# Fitting a nanobody to a helical patch on pyruvate dehydrogenase

A surface that mixes oily side chains with acids and bases poses a double problem: a binder must cover the grease without stranding the charges. Here that surface is a largely helical patch on the acetyltransferase component of the bacterial pyruvate dehydrogenase complex. Nothing described here was made or assayed, so every structure and binding effect is a prediction.

Target: MDFAKFGPIETKPLSRIQKISGANLSRNWVMIPHVTFNDECDITELEDFRKTVGKEWEKSGLKISPLAFIIKAAAEALKAFPTFNSSLDGDNLVLKQYYHIGFAADTPNGLVVPVIKDADKKGLRQIAQELTDLSKLAREGKLKPTDMQGATFTISSLGGIGGTSFTPIVNAPEVAILGVCKSQIKPVWNGKEFAPRLMCPLSLSFDHRVIDGAAAARFTVHLGKLLSDVRRLIL

Starting nanobody: EVQLVESGGGLVQAGGSLRLSCVASGIKEPLDVLAWYRQPPGNERDWVATIVASYKLYADSVKGRFTVSRDNAKNTLYLQMNSLEPEDTATYYCWDRDHSIWGQGTLVTVSS

Here is the predicted structure of the unmutated complex.
Amino acid sequence: MDFAKFGPIETKPLSRIQKISGANLSRNWVMIPHVTFNDECDITELEDFRKTVGKEWEKSGLKISPLAFIIKAAAEALKAFPTFNSSLDGDNLVLKQYYHIGFAADTPNGLVVPVIKDADKKGLRQIAQELTDLSKLAREGKLKPTDMQGATFTISSLGGIGGTSFTPIVNAPEVAILGVCKSQIKPVWNGKEFAPRLMCPLSLSFDHRVIDGAAAARFTVHLGKLLSDVRRLIL
Amino acid sequence: EVQLVESGGGLVQAGGSLRLSCVASGIKEPLDVLAWYRQPPGNERDWVATIVASYKLYADSVKGRFTVSRDNAKNTLYLQMNSLEPEDTATYYCWDRDHSIWGQGTLVTVSS
């Protein structure tokens, strides 16, 4: 295709990461029958907790993003819903008994997915620290291949940008991926008045060969309950 | 290695008060997540209260009656227990989530 006949152009080569990521995304989109379930959860009290604890931990150099809580909640939800922590392998469903949570990170050279391993065995402070460290390595292009391998479930957060929902592409061989959009304060009727509540949009894409819509709804509602009740998440 | 030692348990009449202490030693500062659990006789451990930095969380059964606090200078976690009921009878443990370490426990008996 000669694009120059329609106007001025500039050509840039794709990075190695962009080429590999593009091939994988195309295969996953074509091969996996995707469905996305959209919901939102009330994180008003989680955000209050995050700000309070964040002020204290910032004195020792650690900032806590909302993503750290979502990673912790996902690890707990996967224990309650083992099918979401699985992969298809021929005629078998492999139920993984380890909980490694990947998080999608945009870098100048393309999309990478660092992995927080054994997220179910780590406290919130440790997850926040690893999230910060891996994010820095991703931006610097210093992630090792082993830092990006072995995820059982992936989270893609656009919370710093915007949007109300999106349809993230499942990262094979995983069977589901959680999309998170920008949380917004909304007026929510409480039976007496409209009260301001911070609502977090959740978009769960899944492999419909493994997970049906009812299961996806139950998983997403459960995850929202974990994020809405700090006691459930911290304990 | 971090060690946790509880104290302050004892026998108290219903409606009374006790203050439990948990002293941490051998610590890697700061201890960010500390909790109280209790084990009633013949039952499993139940969560009572947690403190994360300055944020306090309580089980519904004790909210309004118990107060968790900490003194970072002394590396001590406290549980102020007011309006005690016989159902509060248990061995109380402090727990450090970051190191997965329990104290030895202190027995609280609430007589009717």
């Amino acid at each position: 295709m000669d694009f120059a006949k329609f106007g001025p152009i500039e050509t840039k080569p794709l990075s190695r990461i962009q080429k590999i990521s593009g091939a994988n995304l195309s295969r996953n989109w074509v091969m996996i029958p995707h469905v996305t379930f959209n919901d939102e959860c009330d994180i008003t009290e989680l955000e209050d907790f995050r700000k309070t604890v964040g002020k204290e931990w910032e004195k020792s150099g650690l900032k806590i993003s909302p993503l750290a809580f979502i990673i912790k909640a996902a690890a707990e939800a996967l224990k309650a819903f083992p099918t979401f922590n699985s992969s298809l392998d021929g005629d078998n469903l492999v139920l993984k008994q380890y909980y490694h949570i990947g998080f999608a990170a945009d870098t100048p050279n393309g999309l990478v997915v660092p992995v927080i391993k054994d997220a179910d065995k780590k406290g919130l402070r440790q997850i926040a620290q690893e999230l910060t460290d891996l994010s820095k390595l991703a931006r610097e292009g210093k992630l090792k291949p082993t830092d990006m391998q072995g995820a059982t479930f992936t989270i893609s957060s656009l919370g710093g940008i915007g949007g109300t929902s999106f349809t993230p592409i499942v990262n094979a061989p995983e069977v589901a991926i959680l999309g998170v959009c920008k949380s917004q304060i909304k007026p929510v009727w409480n039976g007496k008045e409209f009260a301001p509540r911070l609502m977090c949009p959740l978009s769960l894409s899944f492999d419909h060969r493994v997970i049906d819509g009812a299961a996806a709804a139950r998983f997403t509602v459960h995850l929202g309950k974990l994020l809405s009740d700090v006691r459930r998440l911290i304990l | 290695e971090v060690q946790l030692v509880e104290s302050g348990g004892g026998l108290v009449q219903a409606g009374g008060s006790l203050r439990l202490s948990c002293v941490a030693s051998g610590i890697k500062e700061p201890l960010d997540v500390l909790a109280w659990y209790r084990q009633p006789p013949g039952n499993e451990r139940d969560w009572v209260a947690t403190i994360v930095a300055s944020y306090k969380l309580y089980a519904d059964s004790v909210k309004g009656r118990f107060t968790v606090s900490r003194d970072n200078a002394k590396n001590t976690l406290y549980l102020q227990m007011n309006s005690l009921e016989p159902e509060d009878t248990a061995t109380y443990y402090c727990w450090d989530r970051d190191h997965s370490i329990w104290g030895q426990g202190t027995l609280v008996t609430v007589s009717s």

Numbering is sequential along each chain. Mutations are always in the nanobody, and each candidate is compared with its parent, the best design so far.

## 1. What does Val52Leu/Tyr58Phe/Arg97Asn do?

In CDR2, Val52 packs against target Phe49, Val53 and Trp57, while Tyr58 makes a backbone hydrogen bond to target Arg231. In CDR3, Arg97 bonds to target Leu235's backbone but lies near target Lys72, another positive charge.

Result: The calculation strongly disfavors this candidate and finds no reliable pose. Leucine may crowd the hydrophobic patch, though any of the three could be responsible.

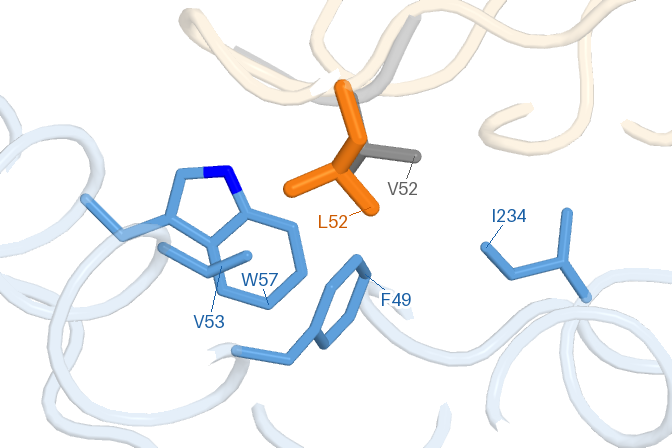
Val52Leu near target Phe49, Val53 and Trp57, with the old side chain gray, the new one orange and target residues blue. Here and below, any dashes link polar atoms that lie close in one sampled model; only those that persist from model to model count as bonds in the text.

## 2. How does Asp32Glu/Ala53Leu/Arg97Gln fare?

Asp32, in CDR1, rests against target Trp57 and forms a salt bridge with target Arg125. Ala53 touches target Glu56, and Arg97 neighbors target Lys72.

Result: Predicted affinity is about unchanged, so the parent stays. Glu32 keeps the bridge and hydrogen-bonds to target Trp57, Leu53 still touches target Glu56, and neutral Gln97 bonds to target Ile234's backbone.

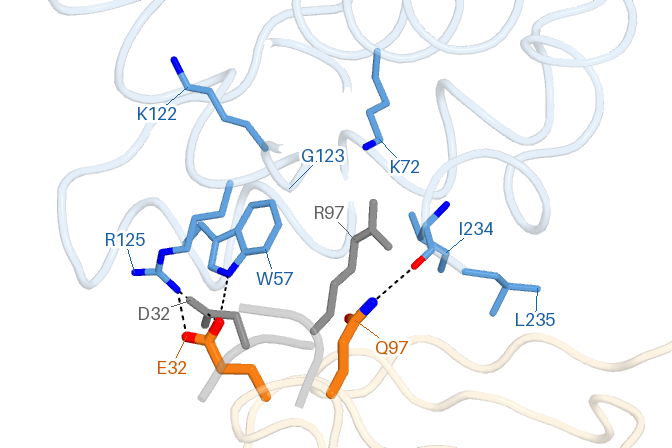
Asp32Glu and Arg97Gln among target Trp57, Lys72, Arg125 and Ile234.

## 3. What about Asp32Glu/Leu57Ile/Tyr58Asp?

Asp32 pairs with target Arg125. Leu57 lies against target Val230, Arg231 and Ile234, beside Tyr58's backbone bond.

Result: A large reduction in affinity is expected, and no dependable pose emerges. Glu32 is tolerated in candidate 2, so suspicion falls on the CDR2 pair.

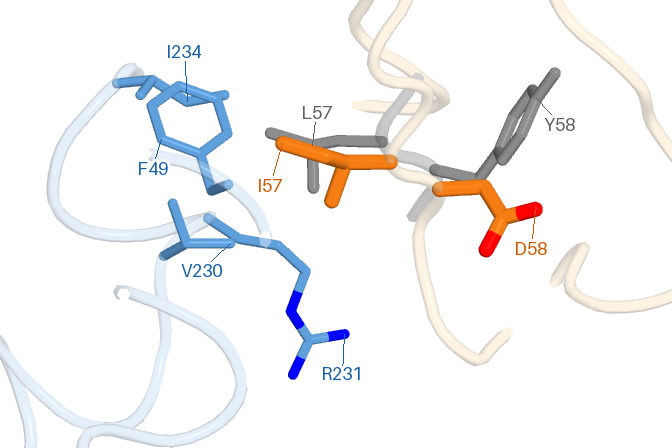
Leu57Ile and Tyr58Asp beside target Val230, Arg231 and Ile234.

## 4. What happens with Val52Leu/Leu57Tyr/Arg97Tyr?

Val52 and Leu57 cover hydrophobic parts of the target, and Arg97 reaches its last residue, Leu235.

Result: This set is heavily disfavored by the calculation, leaving no convincing pose. Val52 and Leu57 have each been replaced in two such losses, hinting that shape matters, but neither is isolated.

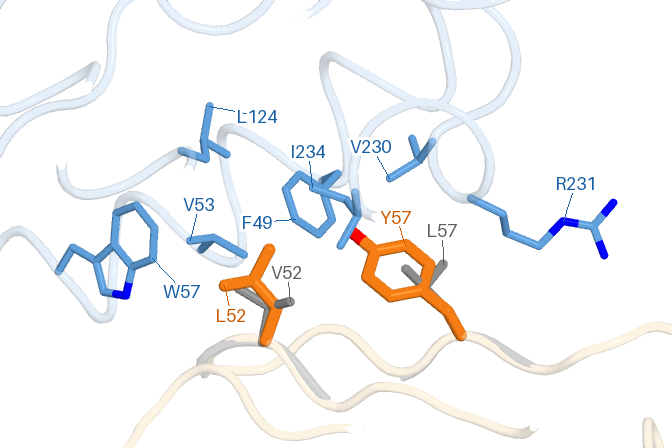
Leu57Tyr and Val52Leu, laid onto the parent's pose, near target Phe49, Trp57, Val230 and Ile234.

## 5. What comes of Asp32Glu/Val33Ile?

Asp32 meets target Trp57 and Arg125, while neighboring Val33 has no lasting contact.

Result: The calculation has no real preference, and the parent is kept. Glu32 trades the salt bridge for a hydrogen bond to target Trp57, perhaps an even exchange. Ile33 finds no steady partner.

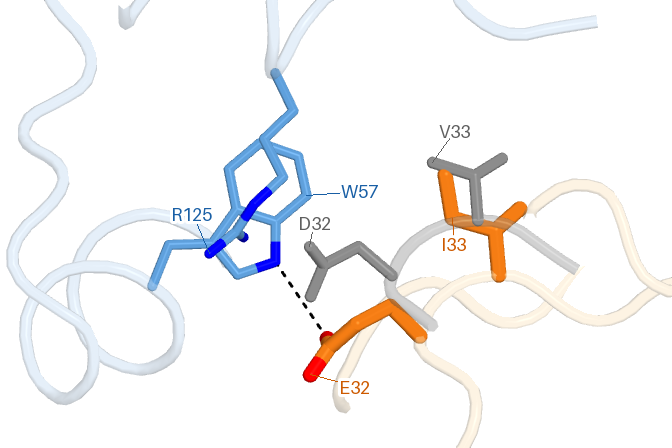
Asp32Glu and Val33Ile near target Trp57 and Arg125.

## 6. How does Asp32Glu/Arg97Gln/Asp98Glu compare?

Asp32 holds target Arg125, Arg97 sits near target Lys72, and Asp98 makes no consistent contact.

Result: These mutations are expected to enhance affinity, and all three carry forward. Glu98 now bridges to target Arg125, while Glu32 packs against that arginine and hydrogen-bonds to target Trp57. Gln97 touches target Gly123 and bonds to target Ile234's backbone. Longer acids may reach these partners more easily, though candidate 2 also differs at position 53, so Glu98's share is uncertain.

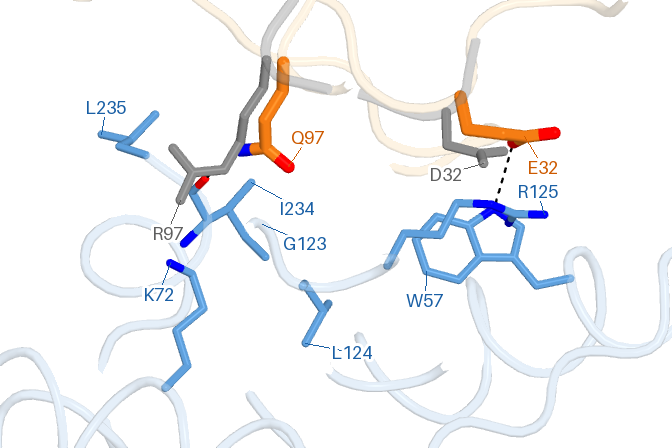
Arg97Gln and Asp32Glu with target Trp57, Gly123, Arg125 and Ile234.

## 7. What is the effect of Thr50Leu/Lys56Pro?

In CDR2, Thr50 only grazes target Ile234 and Leu235, and Lys56 has no regular partner.

Result: The calculation favors the pair, which joins the parent. Leu50 packs against both target residues, although Leu57 loses target Ile234. A larger, nonpolar side chain plausibly suits this oily spot. Pro56 makes no steady contact but might stiffen the backbone.

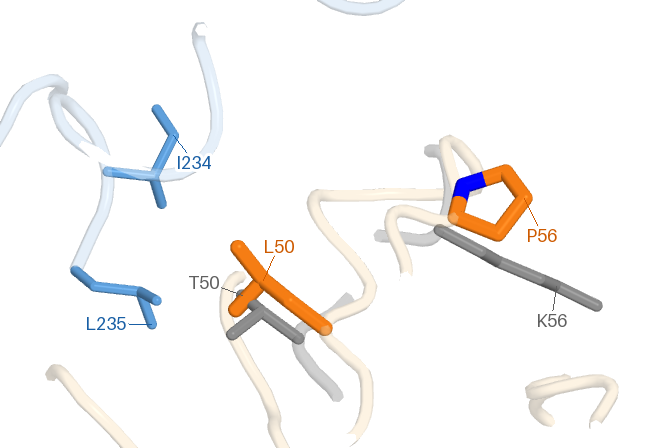
Thr50Leu and Lys56Pro, shown with target Ile234 and Leu235.

## 8. Where does Val33Tyr/Tyr55His/Tyr58Ala lead?

Val33 brushes target Trp57 and Ile234. Tyr55 lies across target Phe49, Thr52 and Val53 and hydrogen-bonds to target Asp48. Tyr58's backbone holds target Arg231.

Result: Affinity is expected to fall sharply, and the pose becomes unreliable. Histidine may be too short for Tyr55's combined packing and bonding, but the other mutations could also matter.

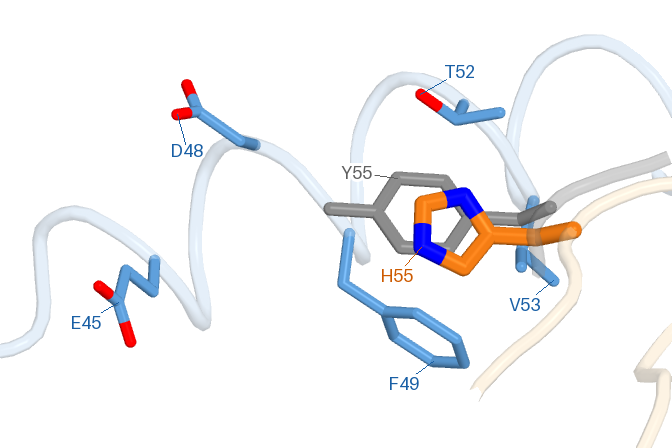
Tyr55His facing target Asp48, Phe49, Thr52 and Val53.

## 9. What does Ala53Leu/Glu98Asp change?

Ala53 contacts target Glu56 and Trp57. In the current parent, Glu98 only skims target Arg125.

Result: Expected affinity hardly moves, and neither mutation is kept. Asp98 loses touch with target Arg125, but Glu32 bridges to it, perhaps compensating. Leu53 retains only target Glu56, and packing on target Trp57 thins.

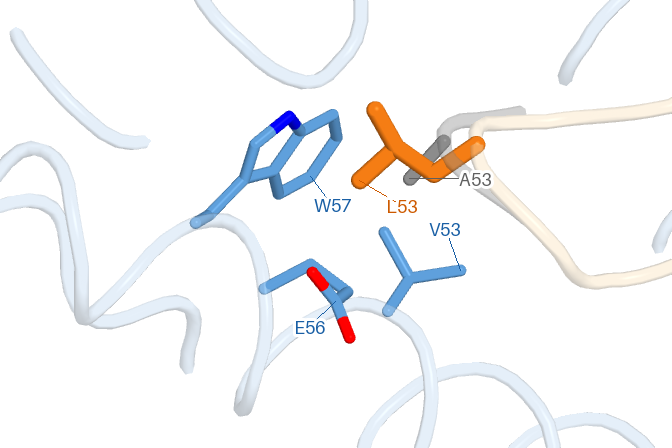
Ala53Leu beside target Val53, Glu56 and Trp57.

## 10. How is Leu50Ile/Ser54Arg/Tyr58Asp judged?

Leu50 covers target Ile234 and Leu235. Ser54 hydrogen-bonds to target Glu56 through both backbone and side chain, and Tyr58's backbone bonds to target Arg231.

Result: The trio is disfavored by the calculation. Ile50 and Asp58 preserve their predecessors' contacts, but Arg54 scarcely reaches target Glu56. The lost hydrogen bonds are a likely cost.

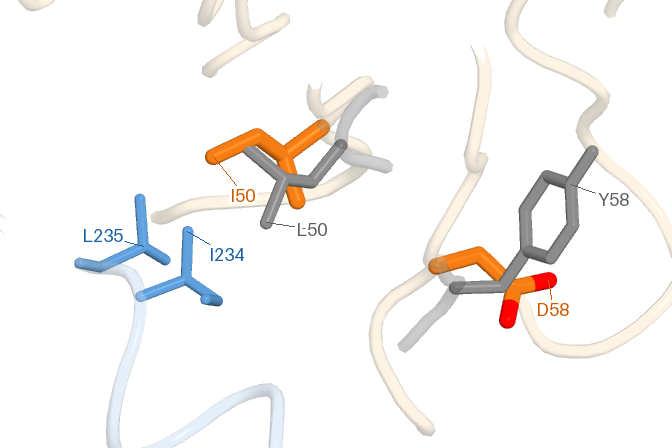
Leu50Ile and Tyr58Asp, shown with target Ile234 and Leu235.

## 11. What follows from Ser54Arg/Tyr58Lys?

Ser54 grips target Glu56, while Tyr58 meets target Arg231 through its backbone.

Result: The pair is expected to reduce affinity and is dropped. Arg54 forms a salt bridge with target Glu56 and Lys58 keeps the backbone bond, but Glu32 and Val52 stop packing on target Trp57. Serine's compact bonding may suit better than a flexible charge, though both Arg54 candidates also replace Tyr58.

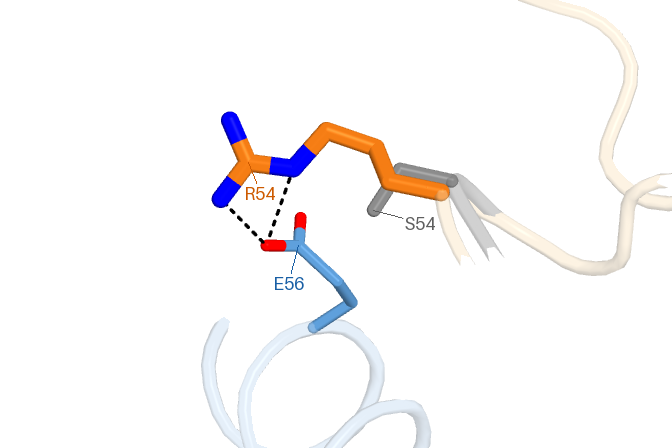
Ser54Arg next to target Glu56.

## 12. How does Val33Ile/Ser100Asp perform?

Val33 lightly touches target Trp57 and Ile234. Ser100, in CDR3, has no stable contact.

Result: Favored by the calculation, this candidate becomes the parent. Ile33 adds just a glancing touch on target Arg125, and Asp100 has no steady partner, so the contacts leave the gain largely unexplained.

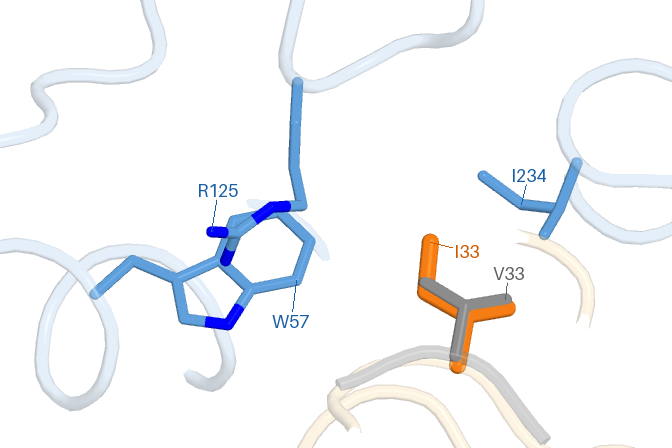
Val33Ile near target Trp57, Arg125 and Ile234.

## 13. What difference does Glu29Lys/Trp95His/His99Asn make?

Glu29 in CDR1, and Trp95 and His99 in CDR3, all lack persistent target contacts.

Result: Enhanced affinity is expected, and all three are adopted. The new residues also lack such contacts, and Leu50 loses target Leu235, so the interface offers no clear explanation.

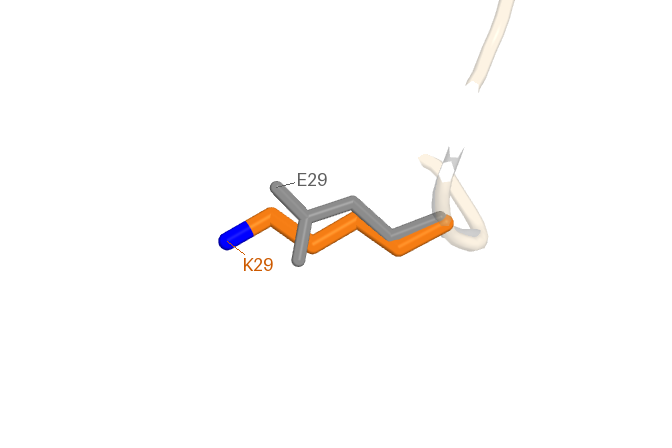
Glu29Lys, with no target residue close enough to be drawn.

## 14. What does Tyr55Thr/Ala59Val bring?

Tyr55 spans target Asp48, Phe49, Thr52 and Val53, while Ala59 just grazes target Arg231.

Result: The calculation strongly disfavors the pair and yields no trustworthy pose. As with histidine, a smaller residue probably cannot replace Tyr55, although Val59 may contribute.

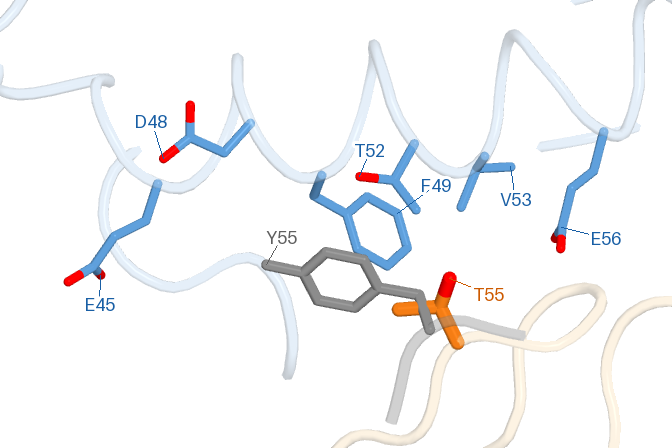
Tyr55Thr facing target Asp48, Phe49, Thr52 and Val53.

## What this target wants

Candidate 13 is the overall best, with a confidently modelled interface and a large expected gain in affinity over the start.

Final nanobody: EVQLVESGGGLVQAGGSLRLSCVASGIKKPLEILAWYRQPPGNERDWVALIVASYPLYADSVKGRFTVSRDNAKNTLYLQMNSLEPEDTATYYCHDQENDIWGQGTLVTVSS

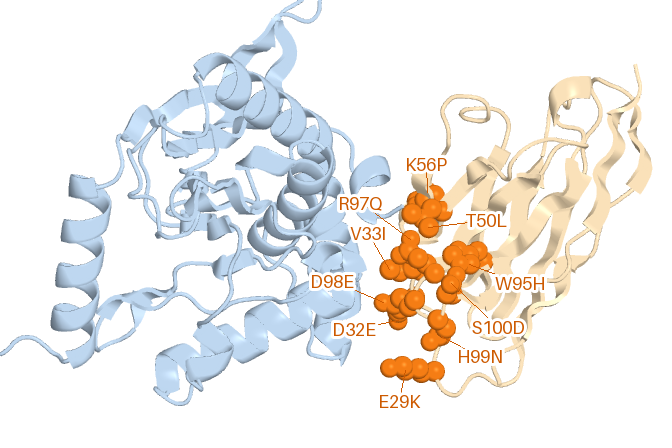
The whole complex, with the target pale blue, the nanobody pale orange and side chains that differ from the start as orange spheres.

The predictions favor a close-fitting hydrophobic core in CDR2: compact Val52 against target Phe49, Val53 and Trp57, Leu50 on target Ile234, and Leu57 on target Val230 and Arg231. Tyr55 supplies a broad ring and a hydrogen bond to target Asp48. Ile33 and framework Trp47 extend the packing.

Around that core, they favor matched polar partners: small Ser54 for target Glu56, Glu32 for target Trp57, acidic Glu98 and framework Asp60 for target Arg125 and Arg231, and neutral Gln97 for target Ile234's backbone.

They argue against enlarging Val52, shrinking Tyr55, putting arginine at 54, or replacing Leu57 or Tyr58, even though Tyr58's bond runs through its backbone. Each warning comes from combined mutations, so none convicts a single residue.